Client: The target is the bacterial chemotaxis protein CheW: MANEEKEAGSREEQLVVFQLAEQTYGIGIASVYEIIRMETITRVPRTPDFVEGVINLRGKIIPVIDLCKRFNLEVSERTGASRIIIVDVGGNTIGMIVDAVSEVLRVPADSIEPPPPMIHGISAAYLRGIAILDSRLIILLNLDKILYEQEKSELNGFVLETA

My starting minibinder is: MNKFEEVLEKYGLTVDELKGSEPAKELSDSNEPILEELAEDDLHMRFFKAKKDGNAYRLALEYSSDEKAFSLSVYVRDADGEPVDSEKYRLN

Folding the sequences together gives this model.
């Protein structure tokens, strides 16, 4: 009898892996448009603290948020490693400031566990799960949950006012 | 045919089949000049996606400042969602 090897058909996730406050995070690449170095951000008045302002990316005005501020994490000084990740959040294009971008990493979907109620001060409400790969802990964000619907609508309004 | 189009051709894809934050046609028209512009615009990575014949394609264009070079990673899933290919190509 030949042993049938189980088909290597487990689902796989491709993640953009990045750093916030010395912790490792990931988001699915399907929602990412591009990653750029820091640009001059034009401040928009009367916005929540986590809204840094807008950038002009090849003629498109994109609101930019600071994820450390969004999650009430310790805000570090920006460095040459800082990046803006341009993503789709519920049909809205936004930029997210992160401390560094490491890599695109492939992880087995079955290695993703439900998040604890809170991890490193971040509520599970923002999370899709956690993964441990090669002894690395990766905190998976749920992009659809990092902004409430009202906040998404407000960000779009800021873009229109700045245009 | 530039290198970006050559990679797409390996998968039976055309530029018109890609979706992303920037029209992929600019990458196919003049590979070397547009890559220089992207490096000057502080690009780190750009992502494209396509679906064809039941397969799902994700592409990641990456600029390495250390190597001063672009690469393109291609991730392929079949109709059942199973990964069937993952390759990285140097573009310049």
């Amino acid at each position: 009898m030949a042993n049938e090897e189980k088909e290597a058909g487990s689902r796989e996730e491709q993640l953009v892996v990045f750093q916030l406050a010395e912790q490792t995070y990931g988001i699915g690449i399907a929602s990412v448009y591009e990653i750029i170095r820091m640009e001059t951000i034009t401040r928009v008045p009367r916005t929540p603290d986590f809204v840094e302002g807008v950038i002009n990316l090849r003629g498109k005005i994109i609101p930019v948020i600071d994820l450390c501020k969004r999650f009430n994490l310790e805000v570090s000084e920006r460095t040459g490693a800082s990046r803006i990740i341009i993503v789709d959040v519920g049909g809205n294009t936004i930029g997210m400031i992160v401390d560094a971008v490491s890599e695109v990493l492939r992880v087995p979907a079955d290695s993703i566990e439900p998040p604890p109620p809170m991890i490193h001060g971040i509520s599970a409400a923002y999370l899709r799960g956690i993964a441990i790969l090669d002894s690395r802990l990766i905190i998976l964000l749920n992009l659809d949950k990092i902004l409430y619907e009202q906040e998404k609508s407000e960000l779009n309004g800021f873009v229109l006012e700045t245009a | 045919m530039n290198k970006f189009e050559e990679v797409l051709e390996k998968y039976g894809l055309t530029v018109d089949e890609l979706k992303g934050s920037e029209p992929a046609k600019e990458l196919s028209d003049s590979n070397e000049p547009i890559l220089e512009e992207l490096a000057e615009d502080d690009l780190h990575m750009r992502f494209f996606k396509a679906k064809k014949d039941g397969n799902a394609y994700r592409l990641a264009l990456e600029y390495s400042s250390d190597e001063k070079a672009f690469s393109l990673s291609v991730y392929v899933r079949d109709a059942d969602g199973e990964p069937v290919d993952s390759e990285k190509y140097r573009l310049n």

Consultant: Every structure and binding outcome here is a computed prediction, with nothing measured experimentally.

Client: Is L43H/M45L/R46H/E82Q predicted to gain affinity?

Consultant: No, predicted affinity falls. In the starting binder, M45 pairs its backbone with target I35 and packs against I35 and V104, while L43 and R46 lie against target E34, R46 through a salt bridge. Mostly neutral histidine would replace that charge poorly, but the variant has no reliable pose to check.

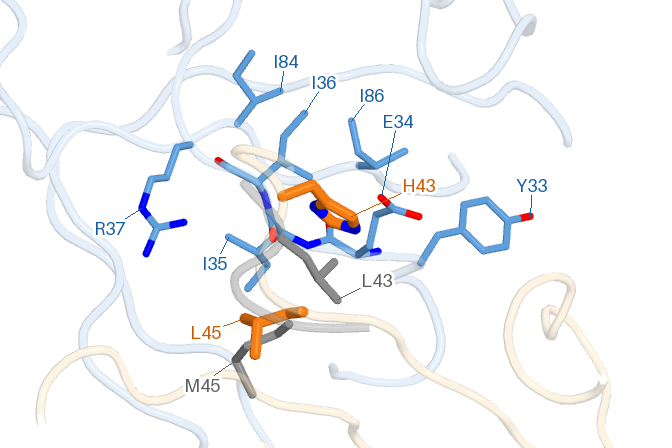
M45L and L43H near target E34 and I35, with old side chains gray, new ones orange and target residues blue. Throughout, dashed lines are the polar contacts of just the one model drawn; a bond that most other predictions lack is treated as absent in the text.

Client: Does S21Y/H44I/M45F/S86W raise, lower or preserve binding?

Consultant: It lowers predicted binding, and the pose becomes uncertain. Binder S21, H44 and S86 hydrogen-bond to target E34, R83 and R106, respectively. Isoleucine cannot make the side-chain bond of H44, and the three new aromatics may crowd the interface.

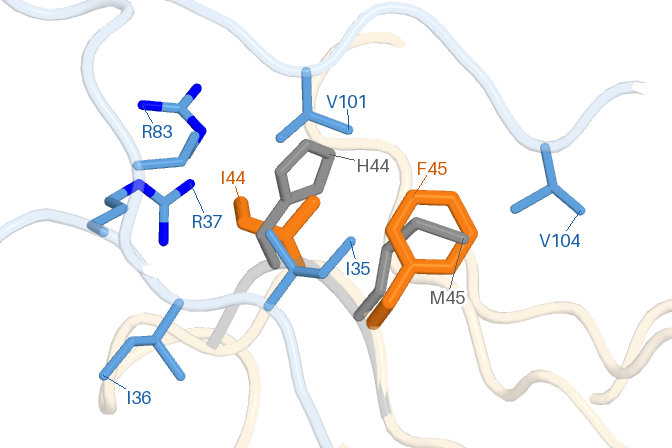
H44I and M45F near target I35, R83 and V104.

Client: I'm planning to introduce E22V/D41S/D42V/S86R. What happens to binding?

Consultant: Predicted binding decreases, with no dependable pose. Binder loop residues E22 and D42 form salt bridges with target R58 and R37, which valine cannot do. S86R also puts a positive charge near target R106. Any of these could contribute.

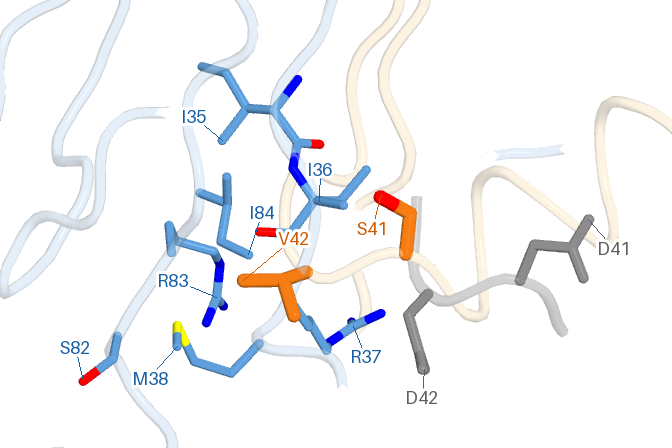
D42V and D41S near target I36, R37 and M38.

Client: True or false: D42N/S65A/R77K would outperform the running best, still the starting design.

Consultant: True, it is predicted to bind better and becomes the running best. Binder N42 keeps the backbone bond and packing with target R37 without the salt bridge, so that charge pair appears dispensable. K77 still bonds to the backbone of target E12 but stops packing against it, and A65 loses a glancing contact with R37. These contacts do not explain the gain.

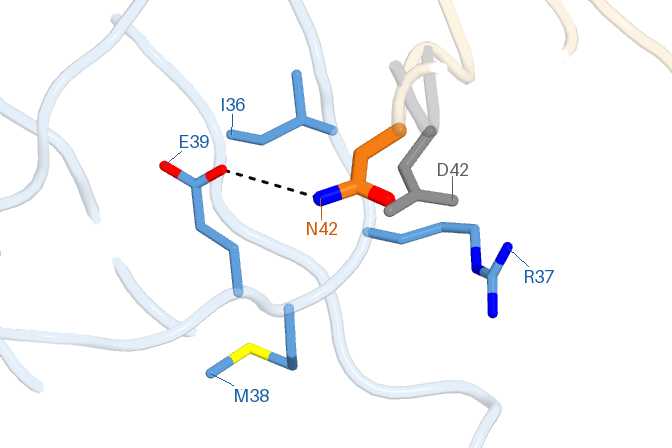
D42N near target I36, R37 and M38.

Client: Building on that, is H44K/R46E/F47V a gain in affinity?

Consultant: No, predicted affinity drops sharply, and no clear pose emerges. All three lie on the binder's first strand, which pairs with the target. H44K brings positive charge toward target R83, R46E sets an acid against target E34, and F47V shrinks a side chain touching target V16, I29, V32 and V104. Charge repulsion is plausible, but no mutation is isolated.

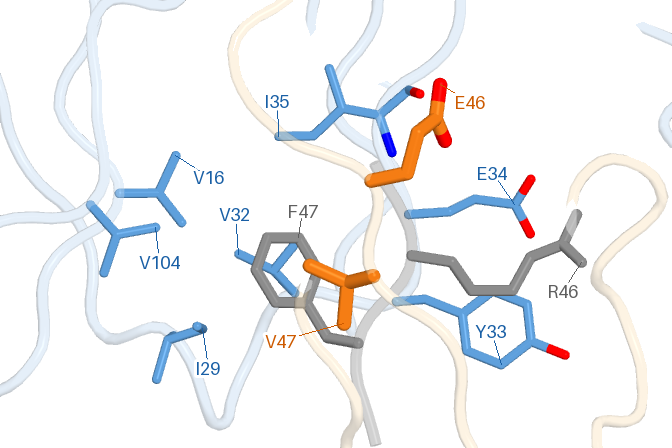
F47V and R46E near target I29, V32 and E34.

Client: Would N42S/L43V/H44Y/F47A raise, lower or preserve binding?

Consultant: It greatly lowers predicted binding, leaving the placement unresolved. Binder residues 42 to 44 run along target R37, E34 and I35. Tyrosine may not fit where H44 reaches target R83, and alanine at 47 offers little to the hydrophobic patch around target I29.

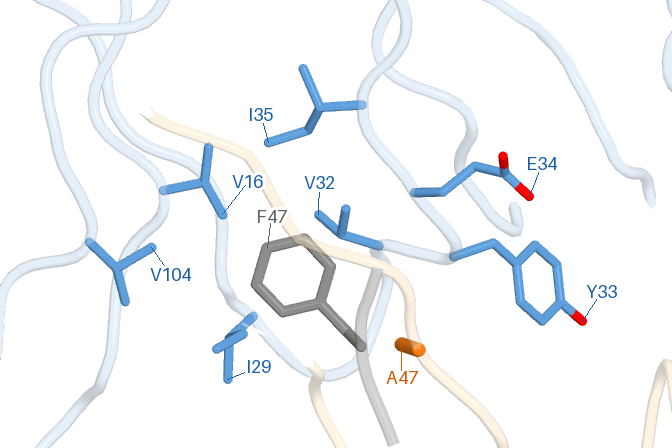
F47A near target V16, I29 and V32.

Client: What happens if I introduce N42L/L43I/R46K/E82P?

Consultant: Predicted binding decreases steeply, with no trustworthy pose. Lysine preserves the charge facing target E34, but proline cannot make the side-chain hydrogen bond from binder E82 to target S10. The changes at 42 and 43 might also disturb the loop entering the first strand.

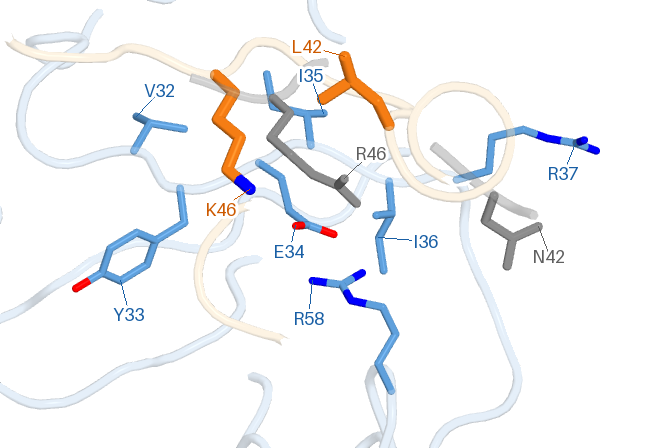
N42L and R46K near target E34, R37 and R58.

Client: True or false: N42L/R58E/Y75Q/G81N would beat the running best.

Consultant: False, it is predicted to underperform, and the pose shifts. Binder Y75, on the third strand, packs against target Q14, V104 and R106; glutamine instead bonds to the backbone of Q14. L42 loses the backbone bond to target R37, and binder R46 loses its salt bridge with target E34. New contacts, including binder E58 against target A30, apparently do not compensate.

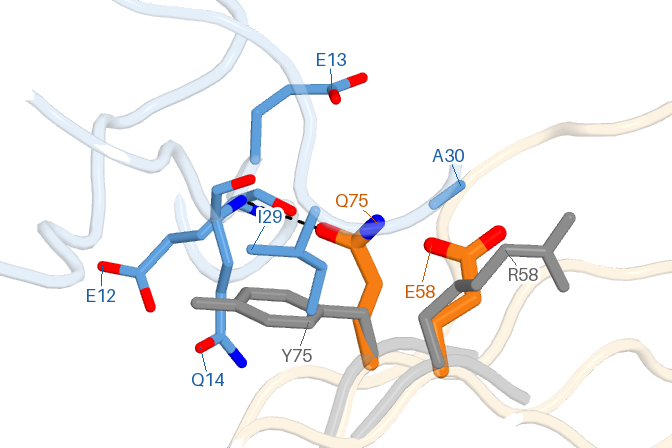
Y75Q and binder R58E near target Q14, I29 and A30.

Client: Does P23F/R46K/Y75V/G81S gain affinity?

Consultant: No, it reduces predicted affinity. Binder K46 keeps the salt bridge with target E34, and F23 adds packing against target R58. However, V75 reaches only target Q14, giving up V104 and R106, and binder F47 loses touch with target V16. The lost reach of tyrosine is a likely contributor.

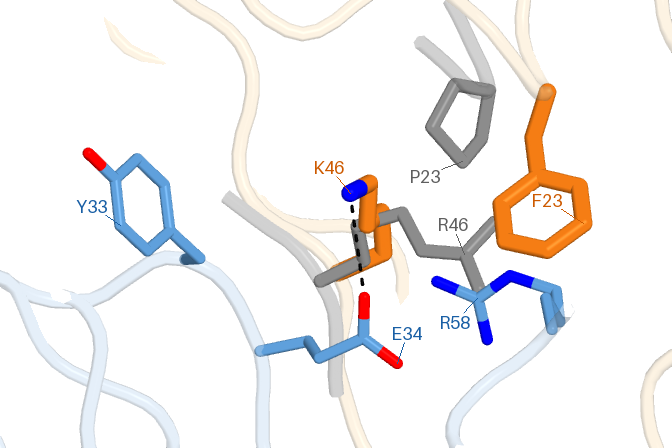
R46K and P23F near target Y33, E34 and R58.

Client: Does F47L/R58P/K77L/G81I raise, lower or preserve binding?

Consultant: It lowers predicted binding substantially, and the pose is uncertain. Binder R58 rests against target I29 from the second strand, where proline could break the sheet's hydrogen bonding. Leucine at 77 also cannot supply lysine's bond to the backbone of target E12. The effect of F47L cannot be separated from these.

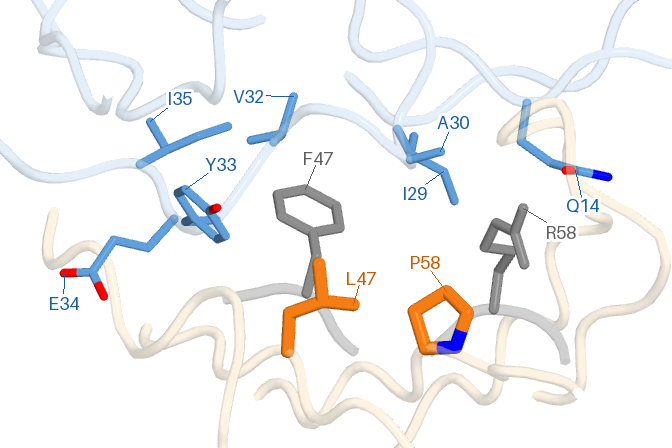
F47L and binder R58P near target I29, A30 and V32.

Client: I'm considering M45R/K49F/K77A. How does binding respond?

Consultant: Predicted binding falls a long way, without a credible pose. Arginine at binder position 45 would put a charge against the hydrophobic target residues I35 and V104, which is probably costly. Alanine at 77 cannot reach target E12, while binder K49 only grazes target A30 to begin with.

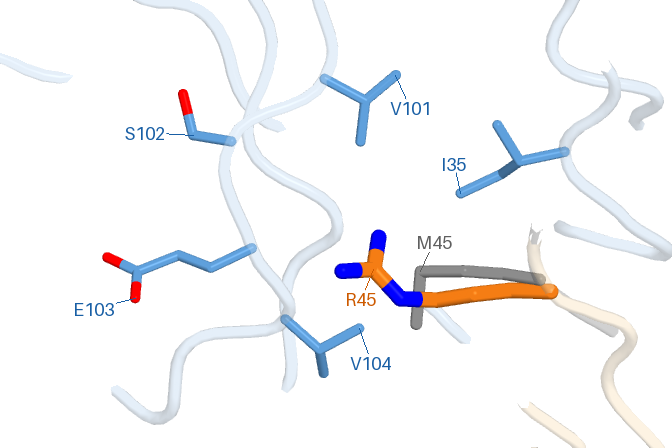
M45R near target I35, E103 and V104.

Client: True or false: M45A/R46F/Y75L would outperform the running best.

Consultant: False, it is predicted to do much worse, with no settled pose. Binder M45 and Y75 both cover target V104, and both get smaller, while phenylalanine at 46 cannot form a salt bridge with target E34. Packing and charge pairing probably suffer together.

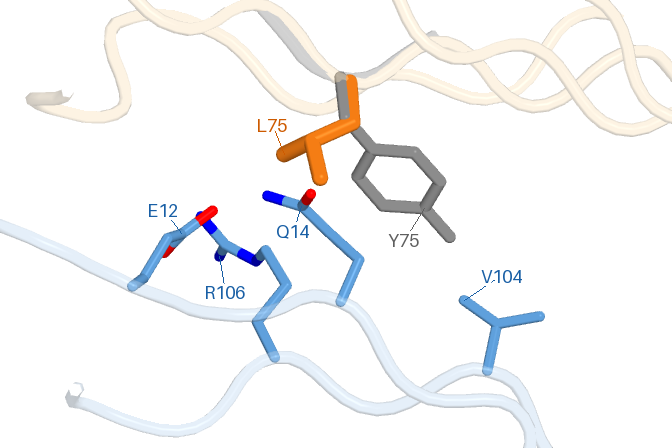
Y75L near target Q14, V104 and R106.

Client: Is L43Y/K49V/Y75A an affinity gain?

Consultant: No, predicted affinity is much reduced, and the placement is unclear. Alanine removes the ring that binder Y75 lays across target Q14, V104 and R106, consistent with the earlier losses involving this position. Tyrosine at 43 may also be too bulky beside target E34.

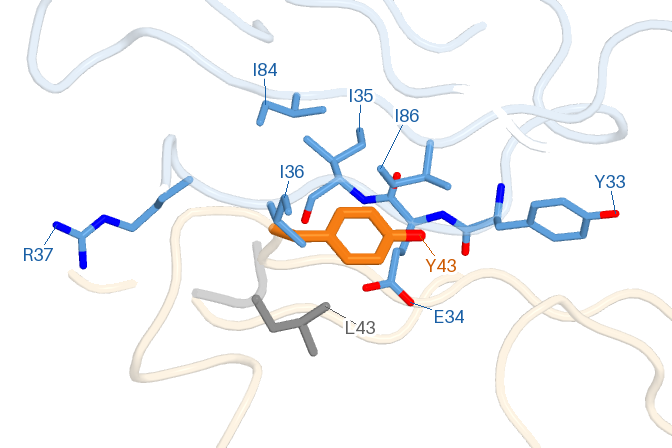
L43Y near target E34, I35 and I36.

Client: Will L43F/R46N/G81A/S86D raise, lower or preserve binding?

Consultant: It lowers predicted binding heavily, and no pose is convincing. Both binder residues lying against target E34 change: L43 becomes bulkier, and R46 becomes short and neutral. G81 and S86 only brush target R11 and R106, so I suspect the first pair, though losing glycine could also strain its loop.

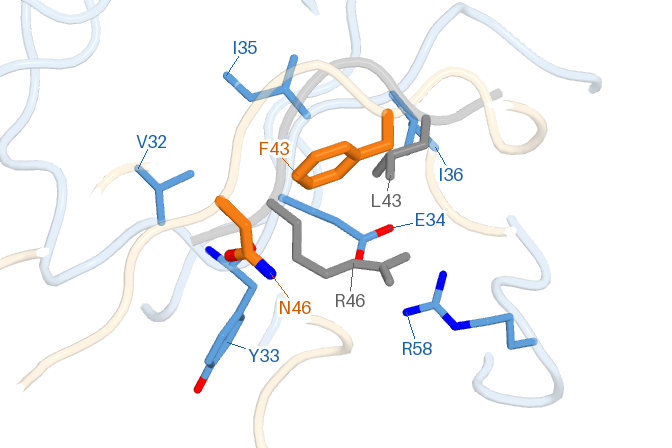
R46N and L43F near target Y33, E34 and R58.

Client: Suppose I introduce L43I/R46H/F47G/D80R. What happens?

Consultant: Predicted binding decreases severely, with the pose undetermined. Glycine at binder position 47 removes all side-chain packing and may loosen the strand where it pairs with target Y33. R46H probably weakens the attraction to target E34, and D80R places a like charge near target R11.

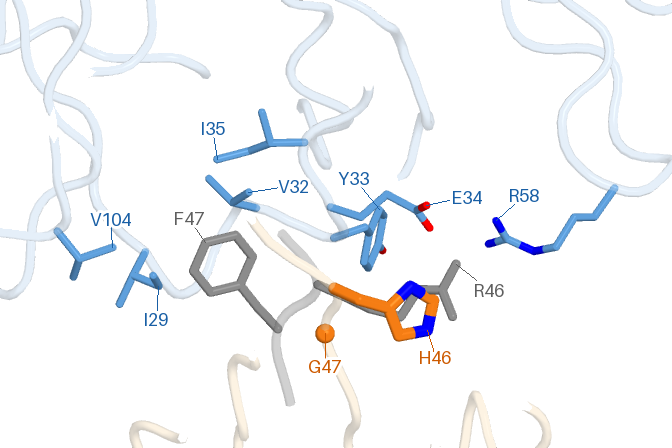
F47G and R46H near target I29, Y33 and E34.

Client: True or false: L43A/F47Y/E82K would bind better than the running best.

Consultant: False, it is predicted to fall far short and lacks a reliable pose. Tyrosine at binder position 47 would push a hydroxyl toward the hydrophobic patch of target V16, I29 and V32. A43 offers less packing against target E34, and K82 reverses a charge beside target S10 and R11. The blame could be shared.

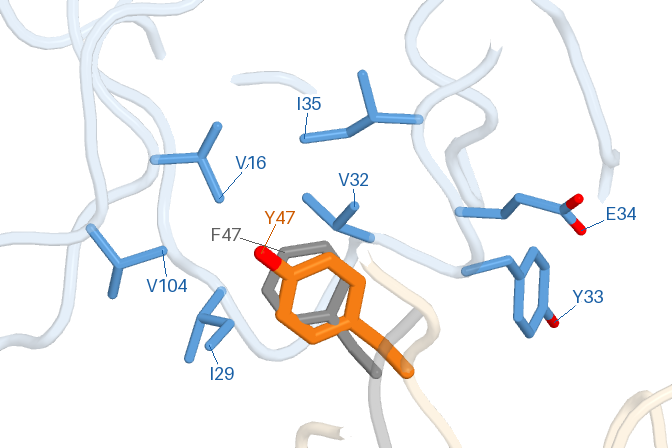
F47Y near target V16, I29 and V32.

Client: Does R46L/K77R/S86A improve affinity?

Consultant: No, predicted affinity declines. Binder L46 still packs against target E34, but the salt bridge disappears, as does the contact of binder L43 with E34. R77 keeps the bond to the backbone of target E12, and A86 remains marginal. The lost salt bridge is the most likely cause.

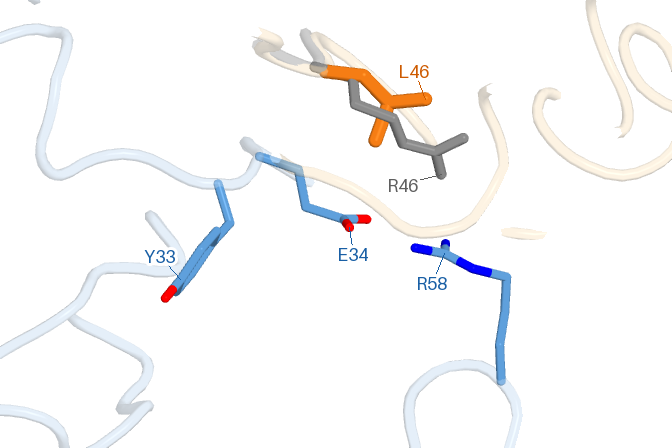
R46L near target Y33, E34 and R58.

Client: Does P23S/F47V/R58Y/E87K raise, lower or preserve binding?

Consultant: It raises predicted binding greatly and becomes the running best. Binder V47 touches fewer residues than phenylalanine but keeps target I29 and V32 and the backbone bond to Y33. Binder Y58 covers target I29 and A30, where arginine reached only I29. Elsewhere, binder K77 gains a hydrogen bond to target Q14, and E82 a salt bridge with target R11. S23 and K87 make no steady contact.

Valine suits strands, and its smaller size may complement the new tyrosine, though neither is tested alone. The earlier loss that included F47V may therefore have come from H44K or R46E.

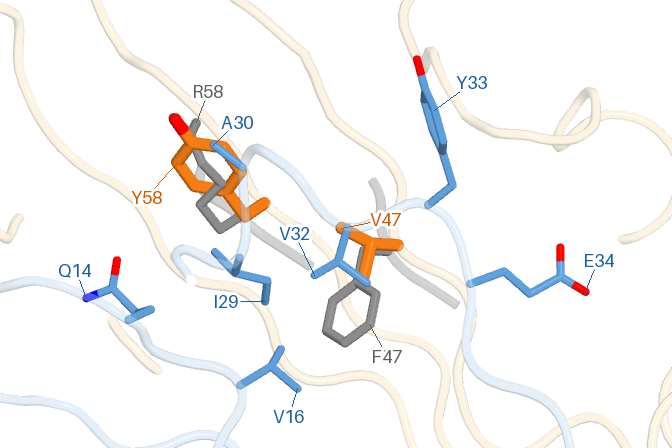
F47V and binder R58Y near target I29, A30 and V32.

Client: Which design is best overall?

Consultant: That last one, which carries P23S/D42N/F47V/R58Y/S65A/R77K/E87K relative to the start. Its predicted binding is far better, and its interface is modelled with confidence: MNKFEEVLEKYGLTVDELKGSESAKELSDSNEPILEELAEDNLHMRVFKAKKDGNAYYLALEYSADEKAFSLSVYVKDADGEPVDSKKYRLN

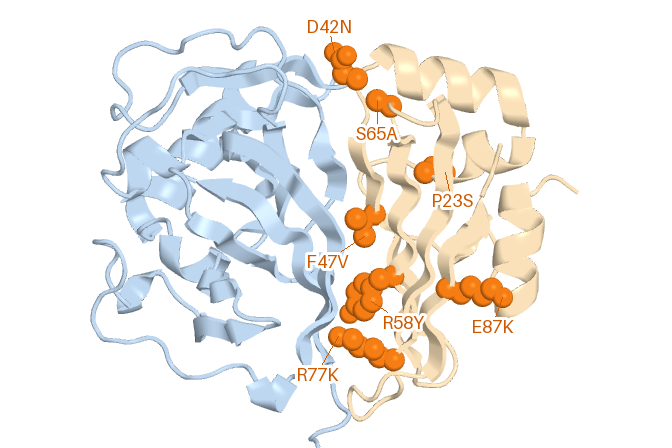
The final complex, with the target pale blue, the binder pale orange and side chains that differ from the start as orange spheres.

Client: So what does CheW want from a binder?

Consultant: The predictions favor a binder strand and its preceding loop pairing backbone to backbone with target Y33, I35 and R37. Along that stretch, they favor neutral, polar N42 beside target R37, L43 against E34, H44 bonding to R83, hydrophobic M45 over I35 and V104, and a positive residue at 46 facing E34. Position 47 suits a hydrophobic side chain against target I29 and V32, and valine suffices alongside binder Y58, which covers target I29 and A30.

Farther out, they favor Y75 spanning target Q14, V104 and R106, a long hydrogen-bond donor at 77 near target E12 and Q14, and acids at 22 and 82 facing target R58 and R11.

They disfavor designs that put charge at 45, remove the positive charge at 46, shrink Y75, cut 47 to alanine or glycine, or place proline in a strand. Every design replacing L43, H44 or M45 also loses predicted binding. Because mutations always come in groups, these preferences remain inferences about individual positions.